# Nanobody substitutions against the BRCT domain of DNA ligase 4

The target is the BRCT domain of DNA ligase 4 from Coprinopsis cinerea.

Target sequence: DPDVIFKHLCFYLDSPANAQRHGMATRPKYEAAITKSFEEVEKLIKDNGGKIVDLDEPKLTHVVLDKRDDSRRVELMKRTSKPRRRHLVLSDYIEACIDEGTLLDEEGESF

Starting nanobody, numbered sequentially along the chain: QVQLQESGGGLVQAGGSLRLSCAASERTFRHYSMGWFRQAPGREREFLAQISPLAVMTYYAESVKDRTTISRDNAKNTVYLEMNNLNADDTGIYFCAAEHTLYVTRGPRHFYWGQGTQVTVSS

Predicted starting complex, target first:
């Protein structure tokens, strides 16, 4: 098997459907485009050894937002800061890591 | 700091097409989400399109999405904008922009800008 960069990492994708399931607001006019984008991000994560998990998963390591739908970032920042450090990233991060062949940490803790 | 240089502007007839290029000077170009904006005289800069680091995701302003394509060639550190069916309202200075935001931030979004290239659409 190929060496995979997201091995041992667990990702929650804050898609419109997932946000709605957790009782959080979403914006309908971007819903289809963002959903399609997260389908691609999910494939990228899985193809590189990562796992997709729900927000309440104890092993969650990363929360992923689409930059056009960031209204939940403050609430998610609170959830990602305790009791374990979890990273709140944009979907661009996933692509950049794949392109570099490693996890990037240029400003990962500055939330 | 990434430095950006646009090219491909000039005079275009109404109904025609434009194809702009933007070359970046920094090896880490592939860590940037790249975009295009434009500015007509007396107006604020207007977002047109943005493309993610590996081109998996593209974003377009609703007003131009039906006639605009953004693409990138990471081997050449270059991002492109193609826009068809031009009209006089498309006249302005077109700017390449780079956003190095891989993590959610508390502050406003920050872009590095090129110098711009003039596009003039004649009727």
């Amino acid at each position: 098997d190929p060496d995979v960069i997201f091995k041992h990492l667990c990702f929650y994708l804050d898609s419109p459907a997932n946000a709605q399931r957790h009782g959080m607001a979403t914006r309908p006019k971007y819903e289809a485009a963002i959903t399609k984008s997260f389908e691609e991000v999910e494939k990228l994560i899985k193809d590189n050894g990562g796992k997709i998990v729900d927000l309440d998963e104890p092993k969650l390591t990363h929360v992923v937002l689409d930059k056009r739908d960031d209204s939940r970032r403050v609430e998610l920042m609170k959830r990602t800061s305790k009791p374990r450090r979890r990273h709140l990233v944009l979907s661009d991060y996933i692509e950049a890591c794949i392109d570099e062949g490693t996890l990037l940490d240029e400003e990962g803790e500055s939330f | 700091q990434v430095q950006l240089q646009e090219s491909g502007g000039g005079l275009v007839q109404a109904g025609g097409s434009l194809r702009l290029s933007c070359a970046a000077s920094e090896r880490t170009f592939r860590h940037y989400s790249m975009g295009w904006f434009r500015q007509a005289p007396g107006r604020e800069r207007e977002f047109l399109a943005q493309i993610s680091p590996l081109a998996v995701m593209t974003y377009y302003a609703e007003s131009v999405k039906d006639r605009t394509t953004i693409s990138r060639d990471n081997a050449k550190n270059t991002v492109y904008l193609e826009m068809n069916n031009l009209n006089a309202d498309d006249t302005g200075i077109y700017f390449c922009a780079a956003e190095h935001t891989l993590y959610v931030t508390r502050g406003p979004r920050h872009f590095y800008w090129g110098q711009g290239t003039q596009v003039t659409v004649s009727s």

All structures and changes in binding described here come from computation, not from experiment.

## CDR2 and CDR3 on the target's helices and strand

Trial 1. What does V56R do to the starting design, our first template? The binder's Val56, in CDR2, packs against the target's helical residues Glu40 and Glu95.

Result: The substitution is predicted to impair binding, and the variant has no reliable docked position. Arginine would complement the glutamates in charge, but may be too long for the space.

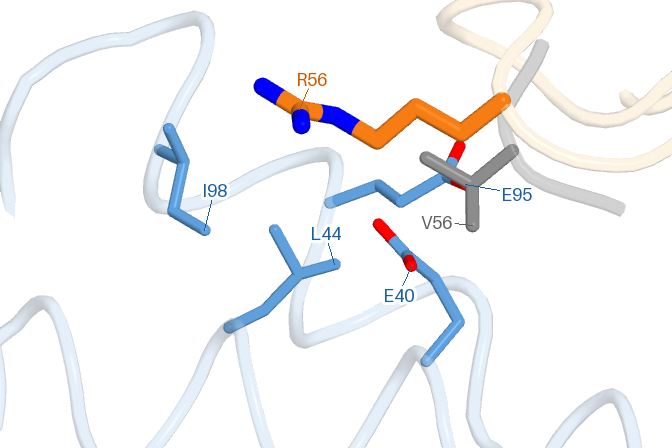
V56R near target Glu40, Leu44 and Glu95, with the old side chain gray, the new one orange and target residues blue. These views use one predicted model apiece and draw its polar contacts as dashes; only those that persist from model to model count as bonds in the text.

Trial 2. How does S52K+V104Y compare? In CDR2, Ser52 hydrogen-bonds to target Glu95; in CDR3, Val104 rests against target Leu65, Arg73, Leu88 and Leu90.

Result: The modelled interaction gets weaker, leaving the arrangement uncertain. Both replacements are bulkier, and either could crowd its site.

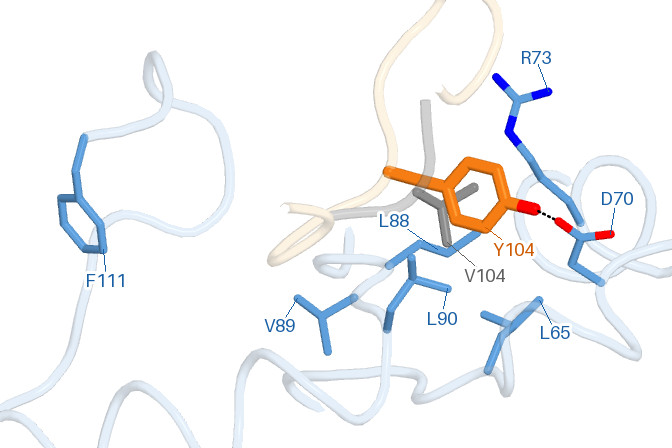
V104Y with target Leu65, Arg73, Leu88 and Leu90.

Trial 3. What follows from L102F? This CDR3 leucine forms a backbone-to-backbone hydrogen bond with target Leu90 and touches target Asp92, Tyr93 and Ala96.

Result: Predicted binding is about the same, so leucine stays. Phe102 keeps Tyr93 and Ala96 and reaches the target's Leu104, but loses the backbone bond and Asp92. Meanwhile, the binder's Tyr103 trades target Val89 for Glu109. Gains and losses may cancel.

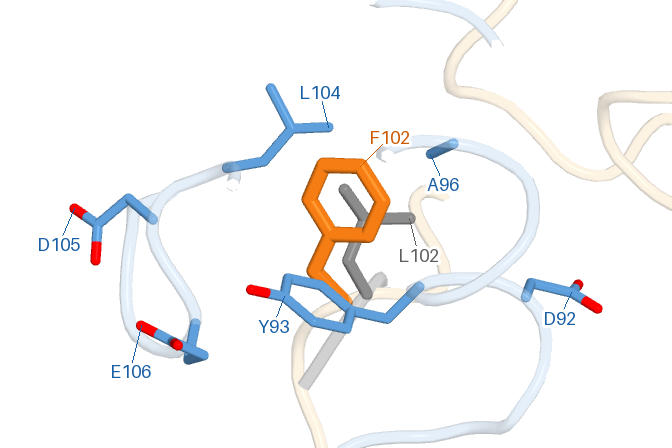
L102F with target Asp92, Tyr93, Ala96 and Leu104.

Trial 4. What is the effect of P53H? Pro53, in CDR2, lies against Asp92 and Glu95 on a target helix.

Result: Expected affinity hardly moves, and the template stands. His53 keeps both contacts and adds Ala96, while the binder's His31 loses touch with target Leu104. The site evidently has room for a larger ring.

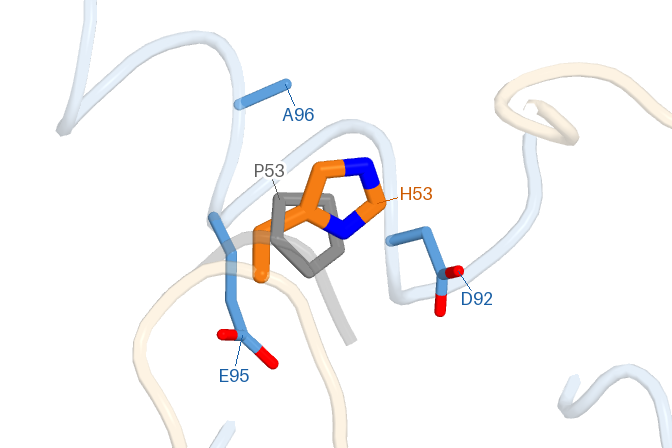
P53H with target Asp92, Glu95 and Ala96.

## CDR2 along the Glu95 helix

Trial 5. How does L54Y+R106L fare? Leu54, in CDR2, hydrogen-bonds through its backbone to target Glu95 and packs against Glu95, Ile98 and Asp99. Arg106, in CDR3, only grazes target Arg73 and Phe111.

Result: The pair scores below the template and cannot be placed with confidence. Leu54 has more contacts to lose, making it the likelier cause, though the two changes are not separated.

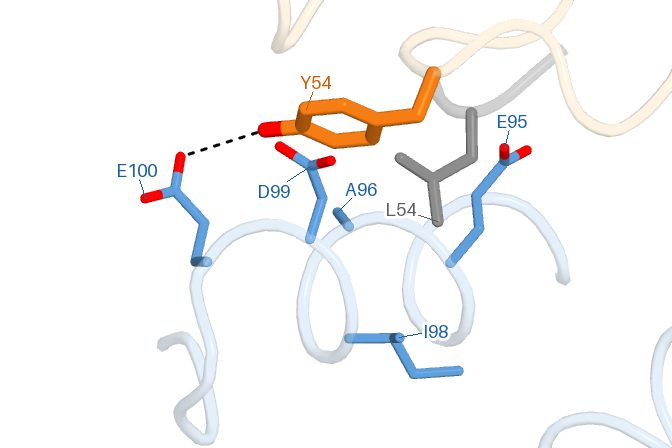
L54Y with target Glu95, Ile98 and Asp99.

Trial 6. What happens with S52G, which removes the binder side chain that hydrogen-bonds to target Glu95?

Result: The modelled interaction is roughly unchanged, and serine is kept. Gly52 just brushes Glu95, but the binder's Met57 gains packing and a backbone hydrogen bond there, and its Tyr59 bonds to target Asp92. These may offset both the missing serine bond and CDR3's lost contacts with target Val89 and Leu88.

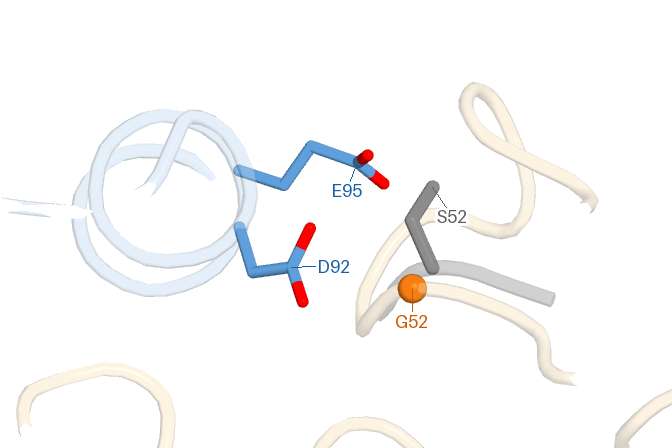
S52G with target Asp92 and Glu95.

Trial 7. What does L54N+V56R do? The binder's Leu54 and Val56 both lie on target Glu95, with the leucine also reaching Ile98 and Asp99, and the valine Glu40.

Result: This combination is expected to reduce affinity, and no dependable complex emerges. V56R was already unfavorable alone, so little can be learned about asparagine.

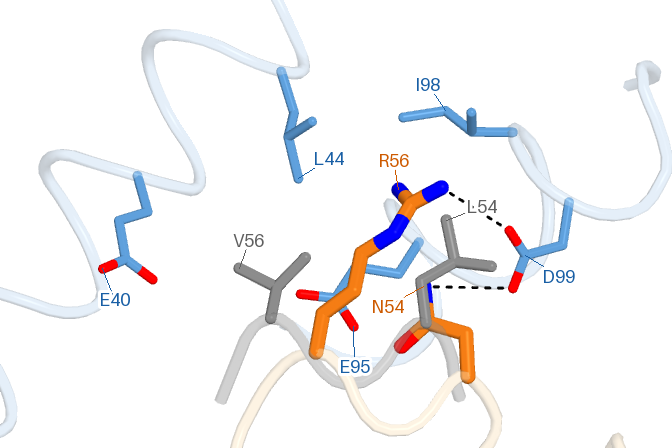
L54N+V56R with target Glu40, Glu95, Ile98 and Asp99.

Trial 8. How does V56D+T101N compare? The binder's Val56 sits against target Glu40 and Glu95, while Thr101, in CDR3, lightly touches target Leu90 and Asp92.

Result: Binding is predicted to weaken, with the docking unresolved. Aspartate could be repelled by the glutamates. Since arginine also fared poorly, position 56 may prefer a compact nonpolar residue, although T101N could contribute here.

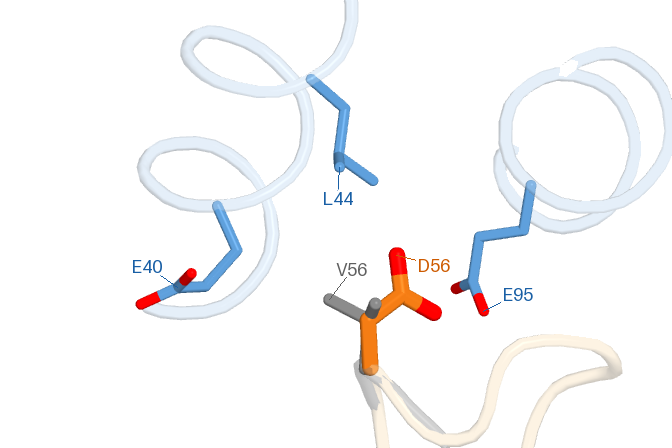
V56D laid onto the template's pose, with target Glu40, Leu44 and Glu95.

## Contacts around the target's Lys67

Trial 9. What follows from R30K+S33K in CDR1? Arg30 forms a salt bridge with target Asp99, and Ser33 hydrogen-bonds to Lys67 in a target loop.

Result: The modelled interaction gets weaker, and the nanobody's placement is doubtful. Lys30 preserves the positive charge, whereas Lys33 would introduce one beside Lys67. That repulsion is plausible, but neither substitution is tested alone.

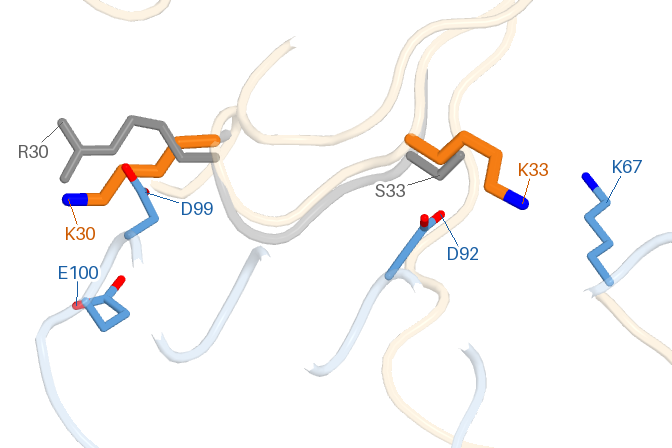
R30K+S33K with target Lys67, Asp92 and Asp99.

Trial 10. What is the effect of E99Y? The binder's Glu99, in CDR3, makes a salt bridge with target Lys67.

Result: Tyrosine is predicted to impair binding and yields no trustworthy model of the complex. A neutral ring cannot replace the charge pair, and its bulk may also interfere.

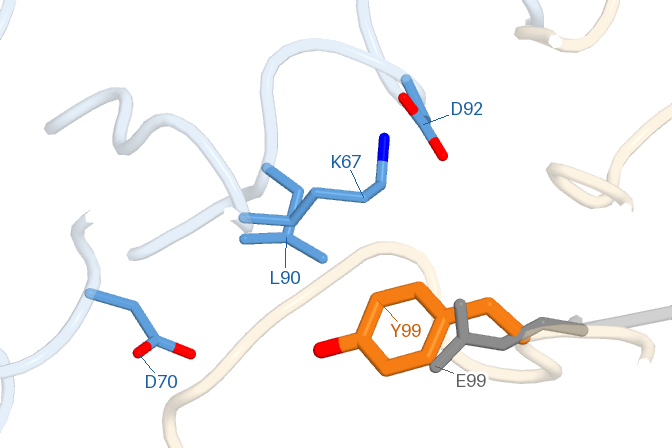
E99Y with target Lys67, Asp70, Leu90 and Asp92.

Trial 11. How does Q50I+P53A fare? In CDR2, Gln50 has marginal contact with target Lys67, and Pro53 packs against target Asp92 and Glu95.

Result: The variant scores below the template, without a settled orientation. Alanine offers less packing surface, and isoleucine removes a polar group near a charge; either might be responsible.

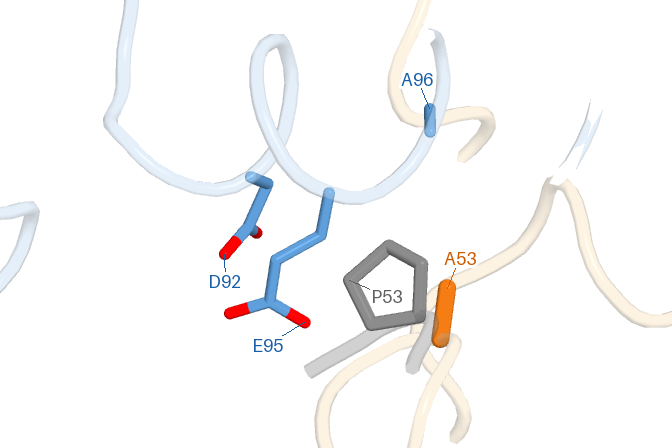
P53A with target Asp92, Glu95 and Ala96.

## The tips of CDR2 and CDR3

Trial 12. What does L54P do? It replaces the binder leucine that covers target Ile98 and Asp99 and forms a backbone hydrogen bond to Glu95.

Result: Affinity is expected to fall, and the binding geometry becomes uncertain. Proline has no backbone NH to donate and lacks leucine's reach, so both the bond and the packing may suffer.

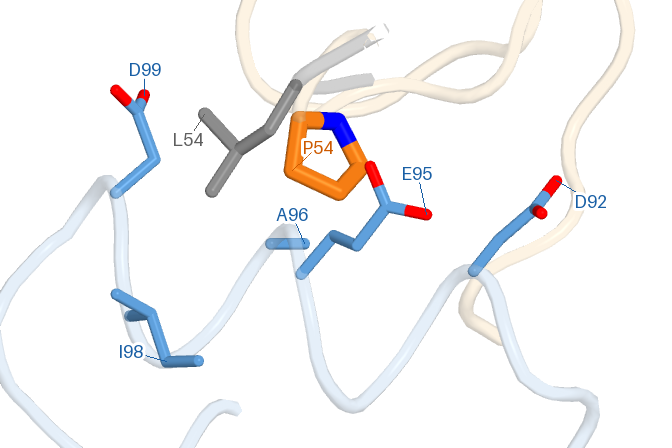
L54P laid onto the template's pose, with target Glu95, Ile98 and Asp99.

Trial 13. What happens with L54T+R106Q? The binder's Leu54 lies across target Glu95, Ile98 and Asp99; its Arg106 skims target Arg73 and Phe111.

Result: Together they are predicted to weaken binding, and no convincing fit is found. Threonine may be too short and polar to cover Ile98, though an effect of R106Q cannot be excluded.

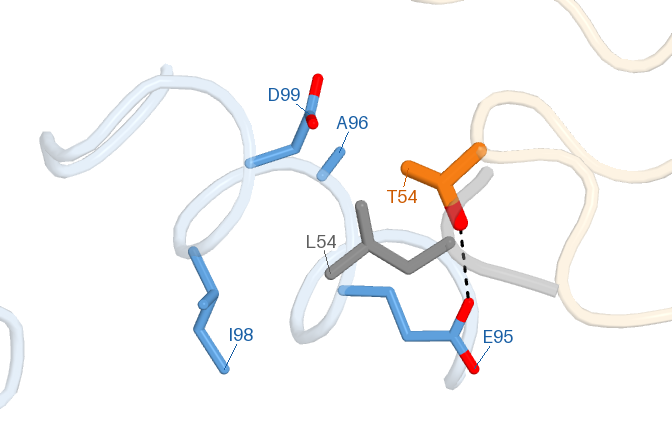
L54T with target Glu95, Ile98 and Asp99.

Trial 14. How does T101S+Y103H in CDR3 compare? Thr101 makes slight contact with target Leu90 and Asp92, while Tyr103 packs against target Val89, Tyr93, Glu107 and Gly108.

Result: The pair scores about level with the template and is not adopted. Ser101 packs against Asp92, but His103 gives up the tyrosine's contacts and merely brushes Leu90. Either that packing is dispensable or the serine compensates.

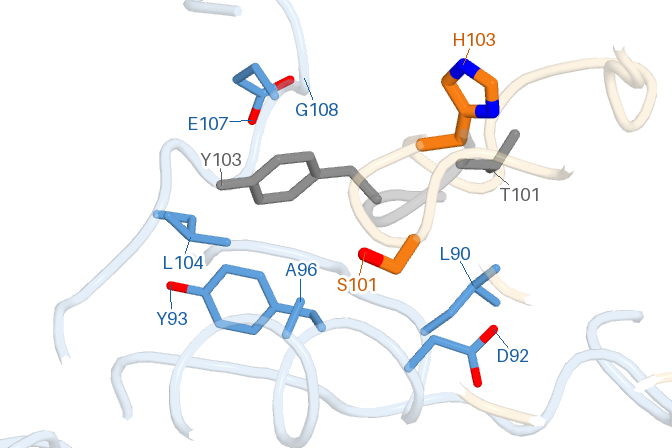
T101S+Y103H with target Leu90, Asp92, Tyr93 and Glu107.

Trial 15. What follows from L54H+V104Y? The binder's Leu54 meets target Glu95, Ile98 and Asp99, and its Val104 meets target Leu65, Arg73, Leu88 and Leu90.

Result: The modelled interaction gets weaker, with no clear docking. Both positions have appeared only in unfavorable variants so far, so either aromatic ring could be a poor fit.

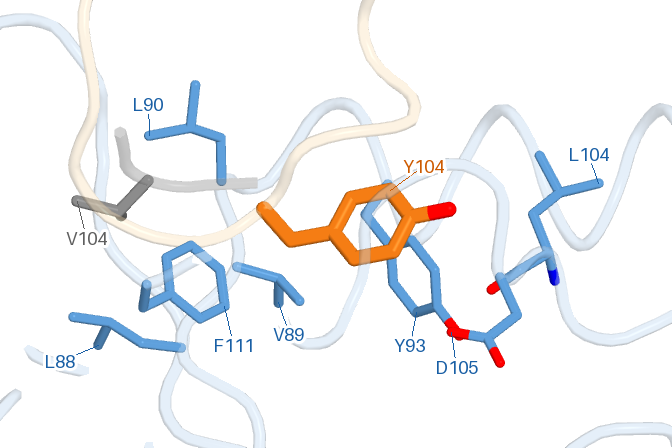
V104Y laid onto the template's pose, with target Leu88, Val89 and Leu90.

Trial 16. What is the effect of V104P? The binder's valine occupies a largely nonpolar patch formed by target Leu65, Arg73 and the strand residues Leu88 and Leu90.

Result: Proline is predicted to improve binding, and this variant becomes the template. Pro104 keeps Arg73 and Leu88 and gains Val89, while Leu65 and Leu90 drop away. Its compact ring may suit the strand and stiffen CDR3, consistent with the poorer showing of both variants carrying bulky tyrosine.

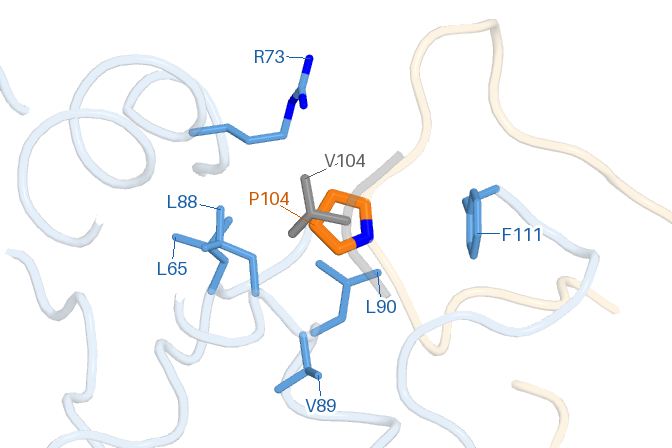
V104P with target Leu65, Arg73, Leu88, Val89 and Leu90.

## The acidic helix and the Asp66 loop

Trial 17. What does P53R do to the template carrying Pro104? The binder's Pro53 rests on target Asp92 and Glu95.

Result: Arginine is expected to enhance affinity and is carried forward. Arg53 packs against Glu95 and Ala96. The binder's Val56 gains a backbone hydrogen bond to Glu95, and its Met57 gains packing against Ser91 and Glu95. In CDR1, His31 loses target Leu104, and Ser33 loses a hydrogen bond to target Asp92.

Positive charge may suit this acidic helix, but no salt bridge appears. Histidine reached Ala96 without benefit, so the resettling of CDR2 may matter more than that contact.

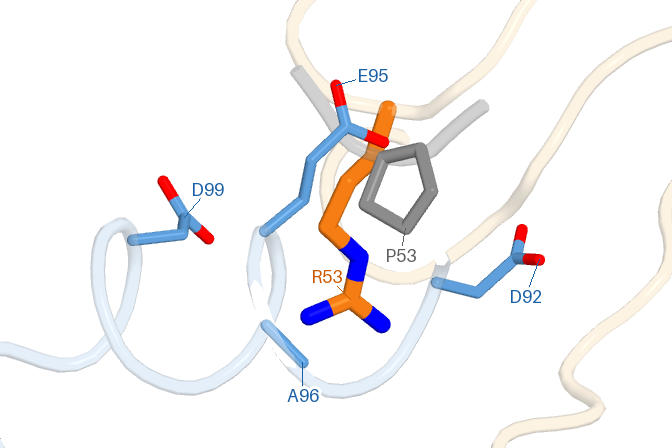
P53R with target Asp92, Glu95, Ala96 and Asp99.

Trial 18. How does R53L+H100R fare? The binder's Arg53 lies against target Glu95 and Ala96, while its His100, in CDR3, has no stable target contact.

Result: The pair is predicted to strengthen binding and becomes the template. Leu53 packs against Asp92 and Ala96, and the binder's Arg100 forms a salt bridge with the target's Glu100, although Val56 loses its backbone bond to Glu95. Leucine may supply packing while the positive charge moves to a better partner, but neither substitution can be credited alone.

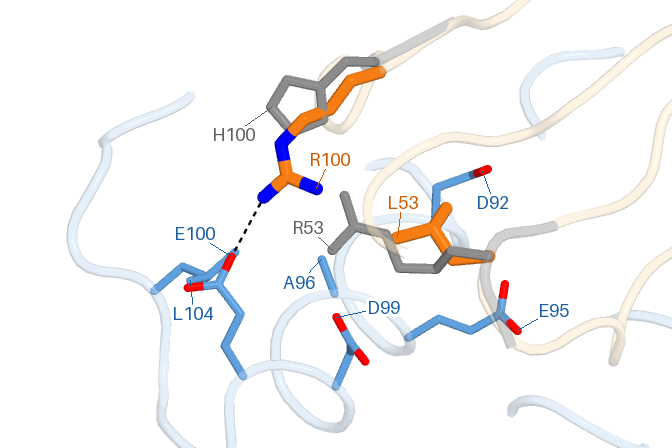
R53L+H100R with target Asp92, Glu95, Ala96 and Glu100.

Trial 19. What happens with Y59K? In the current template, this CDR2 tyrosine hydrogen-bonds to target Asp66 and packs against both Asp66 and Arg68.

Result: The variant scores far below the template and has no credible bound arrangement. Lysine could in principle pair with Asp66, but it removes the flat ring and brings positive charge near Arg68, which probably outweighs that attraction.

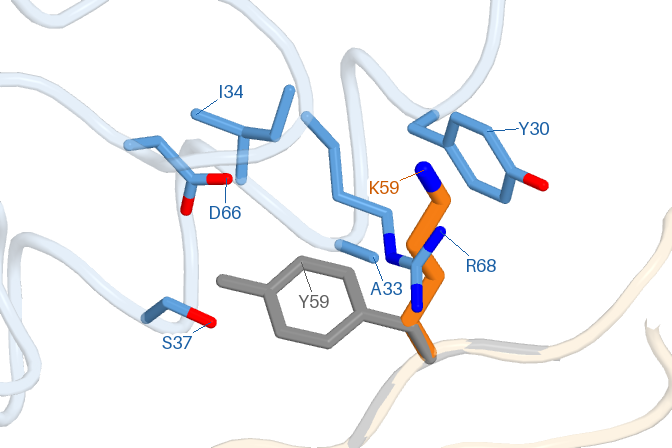
Y59K laid onto the template's pose, with target Asp66 and Arg68.

## The whole interface

The best design comes from trial 18 and carries P53L+H100R+V104P relative to the start. It is predicted to bind far more strongly than the starting nanobody, and its interface is modelled with confidence.

Final sequence: QVQLQESGGGLVQAGGSLRLSCAASERTFRHYSMGWFRQAPGREREFLAQISLLAVMTYYAESVKDRTTISRDNAKNTVYLEMNNLNADDTGIYFCAAERTLYPTRGPRHFYWGQGTQVTVSS

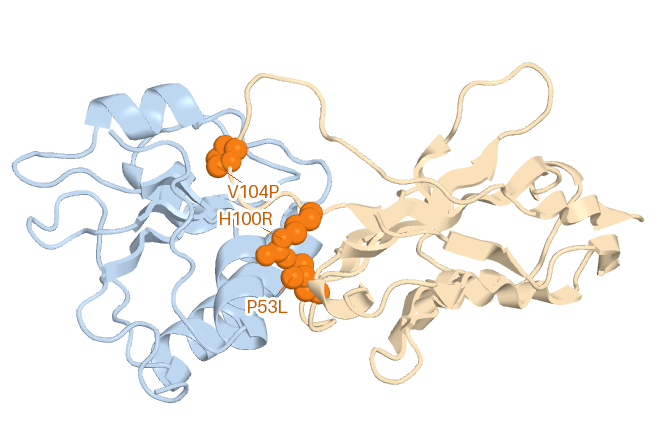
The final complex, with the target pale blue, the binder pale orange and side chains that differ from the start shown as orange spheres.

Along the target's helix from Asp92 to Glu100, the predictions favor nonpolar packing flanked by positive charges. The binder's Leu53, Leu54 and Val56 provide the packing, while its Arg30 and Arg100 pair with target Asp99 and Glu100, respectively. Binder position 53 accepts several side chains, but every variant replacing Leu54 or Val56 fares worse, often with a second substitution present.

At the target's Leu88–Leu90 strand, the predictions favor a compact nonpolar residue at binder position 104, with proline the best tried. The binder's Leu102 adds a backbone hydrogen bond, though positions 102 and 103 tolerate some change. The target's Asp66–Arg68 loop appears to want an acidic partner for Lys67, supplied by the binder's Glu99, and a hydrogen-bonding aromatic ring, supplied by its Tyr59.

The predictions argue against charge at binder position 56, proline at 54, tyrosine at 99 and especially lysine at 59. On evidence from paired substitutions only, they also discourage tyrosine at 104 and lysine at 33.